# Redesigning a minibinder against a PIN domain-containing protein

The binder covered a mostly helical surface of a PIN domain-containing protein from Pseudomonadota, where hydrophobic side chains lay among charged residues and short loops. Structures and outcomes alike were computed, so every statement about binding is a prediction rather than a measurement.

Target sequence: MQNYPNIKLLLDTHVFLWLMNGENELSIKAKEILEQSLIDGSVAISAISLWEISMLHARERILLNQPCLTWIKRSLEAPGITLYPLTPEVTVESTSLPGGFHGDPADRIIVATARVLGIPLITRDQKILDYGKDNYLHCIKA

Starting binder, 64 residues: MPRKLTPEEEMLVAPQLKILGVDPDSPEAEFAKRFIAKMGENGNKAAKNPEVLKMFLKAWKKRQ

Co-folded model of the target and the binder:
């Protein structure tokens, strides 16, 4: 049984990739929120995001510069980041999202995770940002 | 399982420590070196981005 003490911010897959690869893609506001949440130890990444990274790497859509499993394990050792699992609650929520969300399965799981935990999701995905405008979750534009 | 930094990795980390004002003999510097070695082993951009290093250094320090 894993303990998830104080998760307050969820990262979309591309935000996690940018962060761990040191890319300068985040807005100033997103950086400030992310920095504070890392200090508080309150940042999570969904297990489905790891699957997405592995798929992107396997399909040569991203370059990791080390073996994919090594990259993932090392990235999860970063201070302030917690891996959140695909729980029964998230699983069911992902197939019953209100308002007709039209994202792919991974997007649905990430959105469902934020909704179940009641926390903001930091993302640049416009479909997810639009869903947040309808108040189905709190989004922070990356 | 932190490993010893290569001379090349040491040269990558020193400018970041200077930008961040971190004493090179401090525990903060040791963390920064190990973090950069993990993320910089394949020429990663994190070794050249002090904002990212700063975020994780602060997070690590809170847990000391």
């Amino acid at each position: 049984m894993q303990n998830y003490p104080n998760i307050k911010l969820l990262l979309d897959t591309h935000v996690f990739l940018w962060l761990m690869n040191g890319e300068n893609e985040l807005s100033i506001k997103a950086k400030e929120i992310l920095e504070q949440s890392l200090i508080d130890g309150s940042v999570a990444i969904s297990a489905i995001s790891l699957w997405e990274i592995s798929m992107l790497h396997a399909r040569e859509r991203i370059l990791l510069n080390q073996p994919c499993l090594t990259w993932i394990k090392r990235s999860l050792e970063a201070p302030g980041i917690t891996l959140y699992p695909l729980t029964p609650e998230v699983t069911v929520e992902s197939t019953s999202l209100p308002g007709g969300f039209h994202g792919d399965p991974a997007d649905r799981i990430i959105v469902a995770t934020a909704r179940v935990l009641g926390i903001p999701l930091i993302t640049r995905d416009q479909k997810i940002l639009d869903y947040g405008k309808d108040n189905y979750l709190h989004c922070i534009k990356a | 399982m932190p490993r010893k930094l290569t001379p090349e990795e040491e040269m990558l980390v020193a400018p970041q420590l200077k930008i961040l004002g971190v004493d090179p003999d401090s525990p903060e510097a040791e963390f920064a070196k190990r973090f950069i070695a993990k993320m910089g082993e394949n020429g990663n951009k994190a070794a050249k981005n002090p904002e990212v290093l700063k975020m994780f250094l602060k997070a690590w320090k809170k847990r000391q």

The binder met this surface with its second and third helices and the loop between them. Each candidate was built from, and compared with, the working design, meaning the best found up to that point.

## 1. M55D and K62W

M55D and K62W left the predicted hold on the target far looser. In helix 3, binder M55 had packed against target K31, E35 and L38, while K62 only grazed target I39. No reliable pose emerged, but aspartate plausibly removed hydrophobic packing and brought a negative charge near target E35.

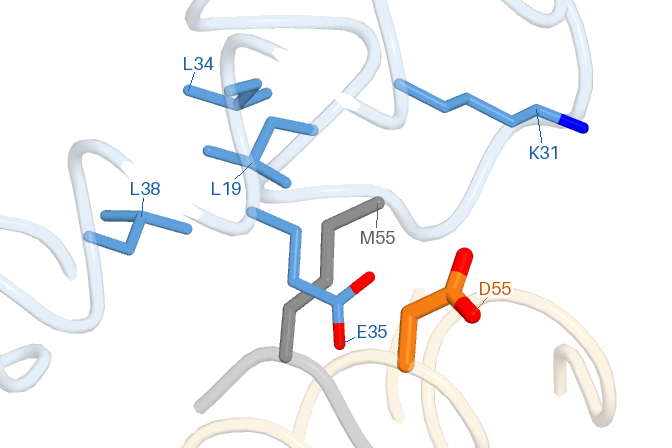
M55D laid onto the earlier pose near target K31, E35 and L38, with the old side chain gray, the new one orange and target residues blue. Throughout, dashed lines are the polar contacts of just the one model drawn; the text goes by what most predictions agree on, which may be fewer bonds.

## 2. F31Y and V52S

Adding F31Y and V52S was expected to weaken binding greatly. Binder F31, in helix 2, had rested on target P79, and V52, in helix 3, on target L19 and G22. The variant could not be placed with confidence. Both replacements added hydroxyl groups, which may have suited these nonpolar contacts poorly.

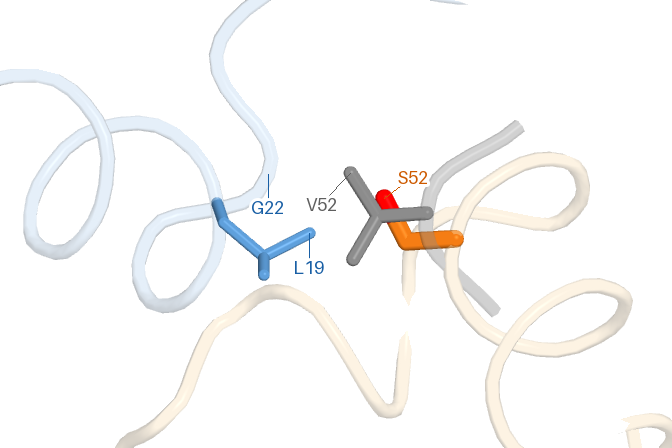
V52S beside target L19 and G22.

## 3. N49D, A59K and R63N

With N49D, A59K and R63N, predicted binding deteriorated sharply. Binder loop residue N49 and helix 3 residue R63 had hydrogen-bonded to the backbone of target G22 and L38, respectively. Binder A59 had fitted against target L38 and P79, where lysine may have been too large, although no dependable pose showed this.

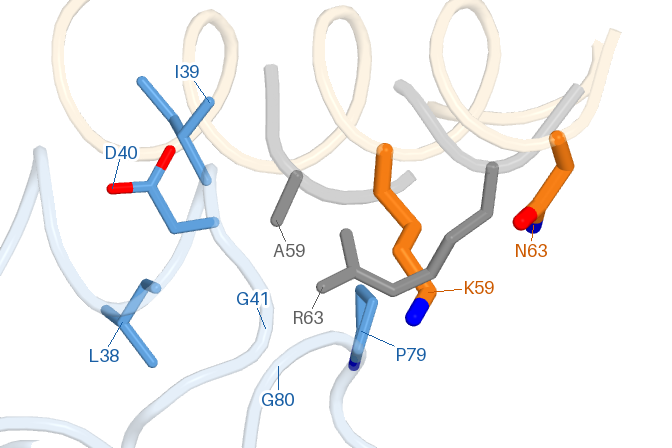
A59K and R63N near target L38, G41 and P79.

## 4. K38T, K54E and R63F

Were K38T, K54E and R63F adopted, the target was predicted to be held more weakly. Binder K38, in helix 2, had packed on target R74 and formed a salt bridge with E77, which threonine could not reproduce. In helix 3, E54 put an acid near target E35, and F63 lacked a side-chain hydrogen-bond donor. The pose was uncertain, and any of these could have contributed.

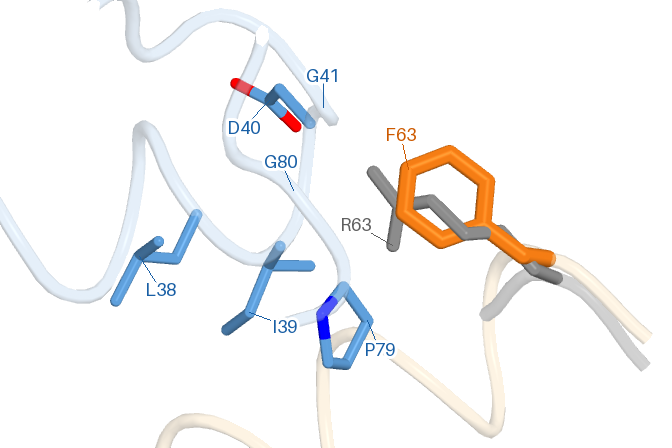
R63F near target L38, I39 and G41.

## 5. M39F and F56T

M39F with F56T likely meant much worse binding. Binder M39, in helix 2, had only brushed target M20 and S75, but F56, in helix 3, had packed among target L19, M20, L38, A78, P79 and I81. No convincing pose was found. A small, polar threonine probably left that hydrophobic pocket underfilled.

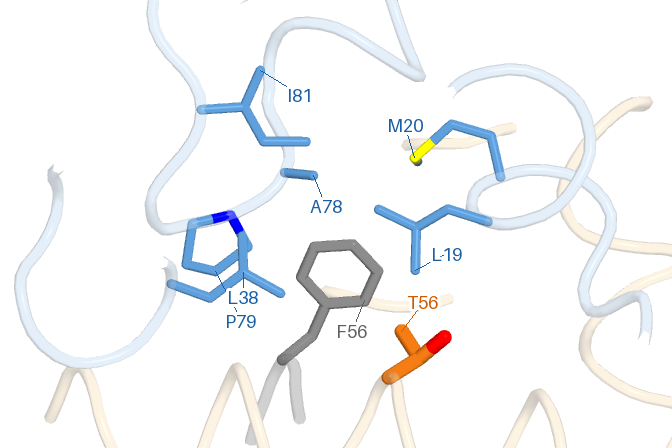
F56T laid onto the earlier pose among target L19, M20, L38, A78, P79 and I81.

## 6. M39H, K45G and K54R

Once M39H, K45G and K54R were introduced, the modelled binder held the target more tightly. Binder H39 packed on target A78, whereas methionine had made only glancing contacts. In the loop, G45 gave up lysine's packing on target N21, and in helix 3, R54 made no steady contact.

Nearby, binder G43 gained a backbone hydrogen bond to target N65, while binder N44 packed on target W71 and hydrogen-bonded to S75. Glycine's flexibility may have let the loop settle, though no replacement was tested alone. All three entered the working design.

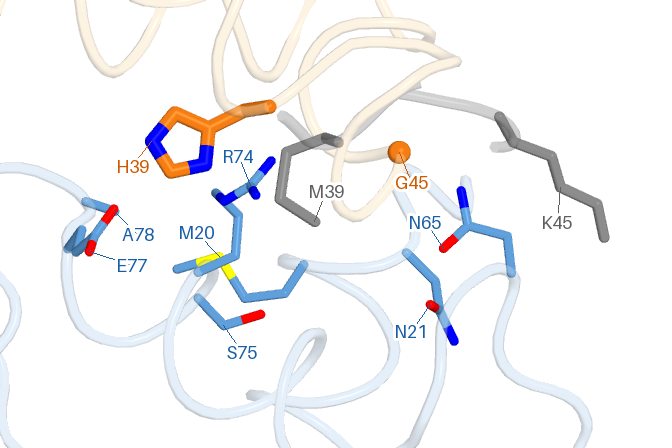
M39H and K45G near target M20, N21, N65 and A78.

## 7. K48L, F56L and A59R

K48L, F56L and A59R left the computed grip much looser, with no trustworthy pose. Binder loop residue K48 had scarcely touched target N21 and G22, so helix 3 offered the likelier explanation. Leucine would fill less of the pocket occupied by binder F56, and arginine could crowd the contact of binder A59 with target L38 and I39.

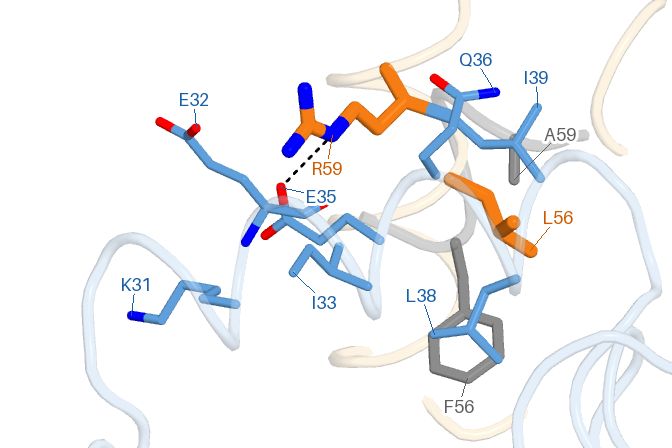
F56L and A59R with target E35, L38 and I39.

## 8. E51R and F56L

Adding E51R and F56L was predicted to make binding far weaker. Binder E51, in helix 3, had formed a salt bridge with target K31, so arginine would turn attraction into repulsion. The aromatic ring at binder position 56 was also lost again. With the pose unresolved, the two effects could not be separated.

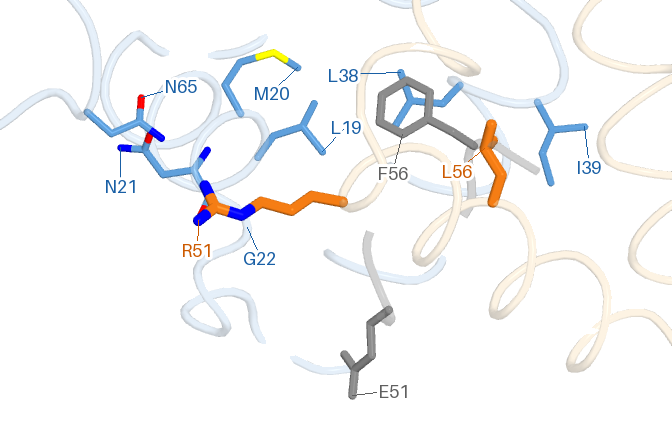
F56L and E51R with target L19, M20 and L38.

## 9. G45P and R63N

For G45P and R63N, modelled binding deteriorated. Binder P45 packed on target N21, which glycine had only grazed, but binder N44 lost its contacts with target W71 and S75, and binder A46 its backbone hydrogen bond with target M20. Proline's rigid ring may have distorted the loop. The shorter binder N63 also lost arginine's bond to the target L38 backbone.

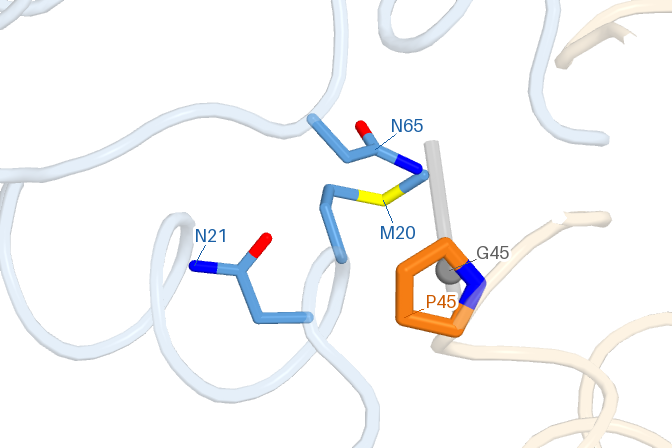
G45P beside target M20, N21 and N65.

## 10. M55E and R63N

Were M55E and R63N adopted, the target was expected to be held much more weakly. Binder M55 had lain against target K31, L34, E35 and L38. Glutamate, like aspartate earlier, probably suited the leucines and E35 poorly, while asparagine again shortened the donor that had reached target L38. The model gave no reliable pose.

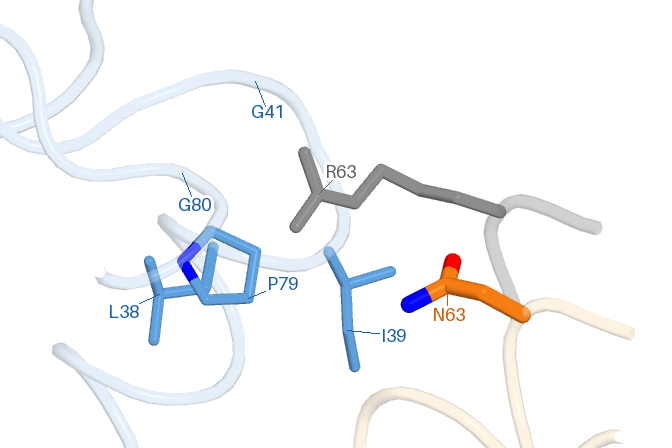
R63N laid onto the earlier pose near target L38 and G41.

## 11. F35V and E51Q

The outlook for F35V with E51Q was much worse predicted binding, without a credible pose. Binder F35, in helix 2, had packed on target P79, which valine might not reach. Glutamine kept the size of binder E51 but removed the charge that paired with target K31.

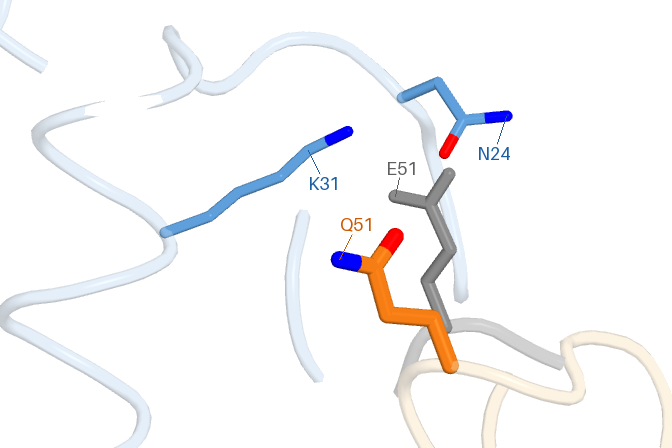
E51Q near target N24 and K31.

## 12. I36V and E41A

Once I36V and E41A were in place, the binder was predicted to bind far more tightly. Binder position 36, in helix 2, made no steady target contact before or after, and loop position 41 merely lost a faint touch on target N65.

Elsewhere, binder K38 and H39 gained backbone hydrogen bonds to target Q66 and N65, respectively, and H39 packed on target R74. Binder K38 lost packing on target E77, G43 its bond to target N65, and N44 its packing on target W71. Smaller side chains may have let helix 2 reseat, but the contacts did not fully explain so large a gain. Both replacements joined the working design.

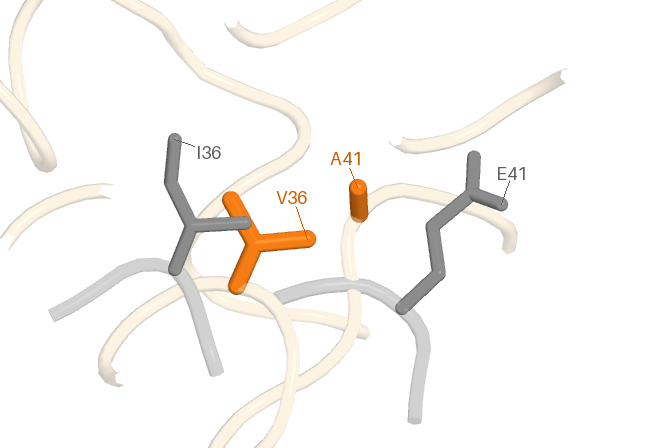
E41A and I36V, with no target residue close enough to be drawn.

## 13. H39D and E51D

H39D and E51D left the predicted hold far looser. Binder D51 kept the salt bridge with target K31, which pointed suspicion toward position 39. There, aspartate only grazed target R74, despite their opposite charges, and histidine's backbone bond to target N65 disappeared. Binder K38 lost its bond to target Q66, and the loop traded contacts with target N21 and L63 for ones with N65 and W71.

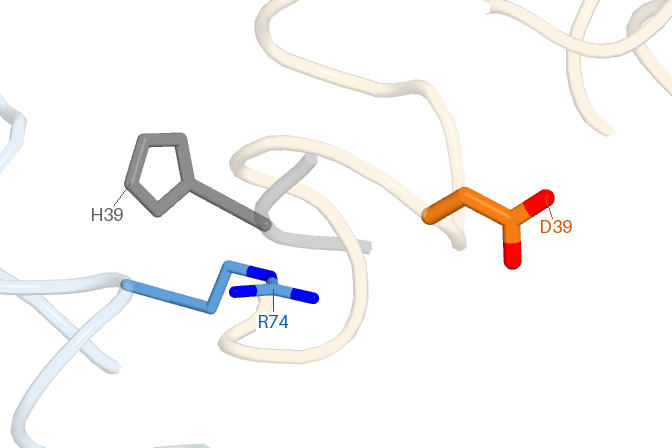
H39D beside target R74, with the old binder laid onto the new pose.

## 14. F31Y, G45S and F56I

Adding F31Y, G45S and F56I was expected to weaken binding severely, and no clear pose emerged. Tyrosine again altered the ring facing target P79, and serine may have restricted the binder's loop. Isoleucine, though hydrophobic, probably could not fill the pocket around target L19, L38 and I81 as phenylalanine had.

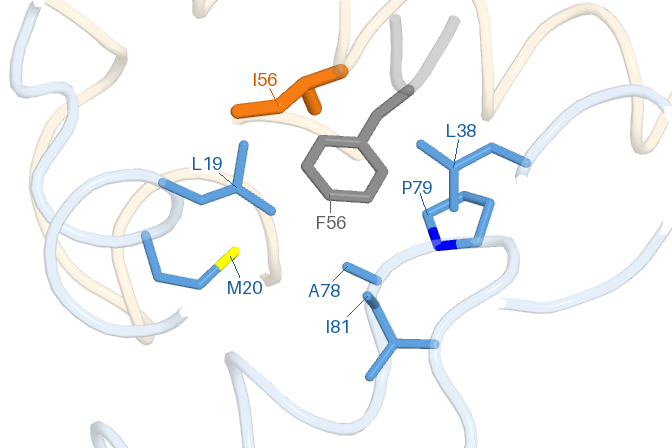
F56I laid onto the earlier pose among target L19, M20, L38, A78, P79 and I81.

## 15. H39W, A46W and K48Q

With H39W, A46W and K48Q, computed binding deteriorated greatly. Binder W39 packed broadly on target M20, W71, R74 and S75 but lost the backbone bond to N65. In the loop, W46 kept alanine's contacts with target M20, while Q48 lost lysine's packing on target G22. Binder K38 also lost its contacts with target Q66 and its packing on R74, suggesting that the added bulk displaced its neighbors.

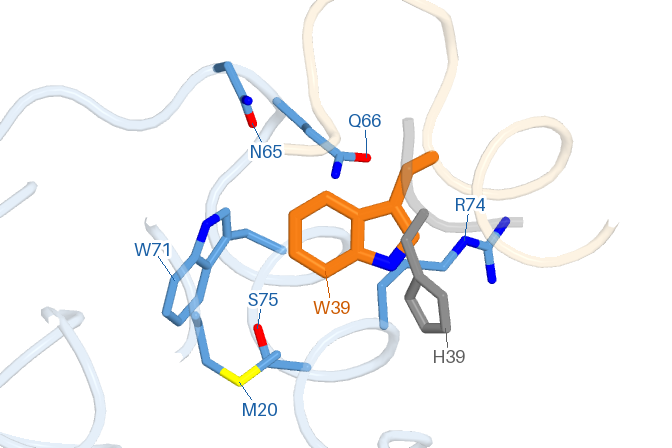
H39W near target M20, W71, R74 and S75, with the old binder laid onto the new pose.

## 16. F31L and R63K

Were F31L and R63K adopted, the target was predicted to be held far more weakly. Binder L31 lost phenylalanine's contact with target P79, although binder F35 now packed there. Binder K63 kept the positive charge but lost the bonds to the backbone of target L38 and G41, which probably needed arginine's reach and branched donor group. Backbone bonds from binder K38 and H39 vanished too.

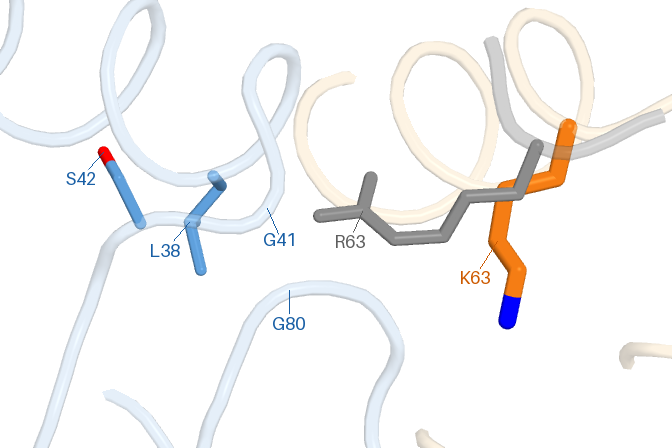
R63K near target L38 and G41.

## What this target wants from a binder

The best design was candidate 12, which carried I36V, M39H, E41A, K45G and K54R. It had a confidently modelled interface and was predicted to bind far better than the start.

Final sequence: MPRKLTPEEEMLVAPQLKILGVDPDSPEAEFAKRFVAKHGANGNGAAKNPEVLRMFLKAWKKRQ

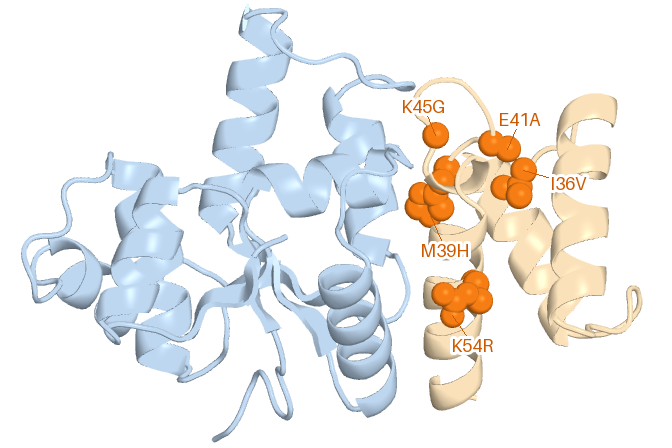
The final complex, with the target pale blue, the binder pale orange and side chains that differ from the start as orange spheres.

Because replacements always came in groups, preferences at single positions remained inferences. The predictions favored a hydrophobic center, with binder F56 in the pocket formed by target L19, M20, L38, A78, P79 and I81. Around it they favored nonpolar V52 and M55, a small A59, and the aromatic rings of F31 and W60 against target P79.

At the rim, the models paired binder K38 with target E77, binder E51 with target K31, and binder R54 and K58 with target E35, while binder R63 bonded to the target backbone. They favored histidine at binder position 39, glycine at 45 and smaller side chains at 36 and 41, a combination that accompanied backbone hydrogen bonds to target M20, N65 and Q66.

The predictions disfavored variants that shrank binder F56, put an acid at 55 or a long basic residue at 59, removed the negative charge at 51, replaced R63, stiffened the loop, or placed aspartate or tryptophan at 39.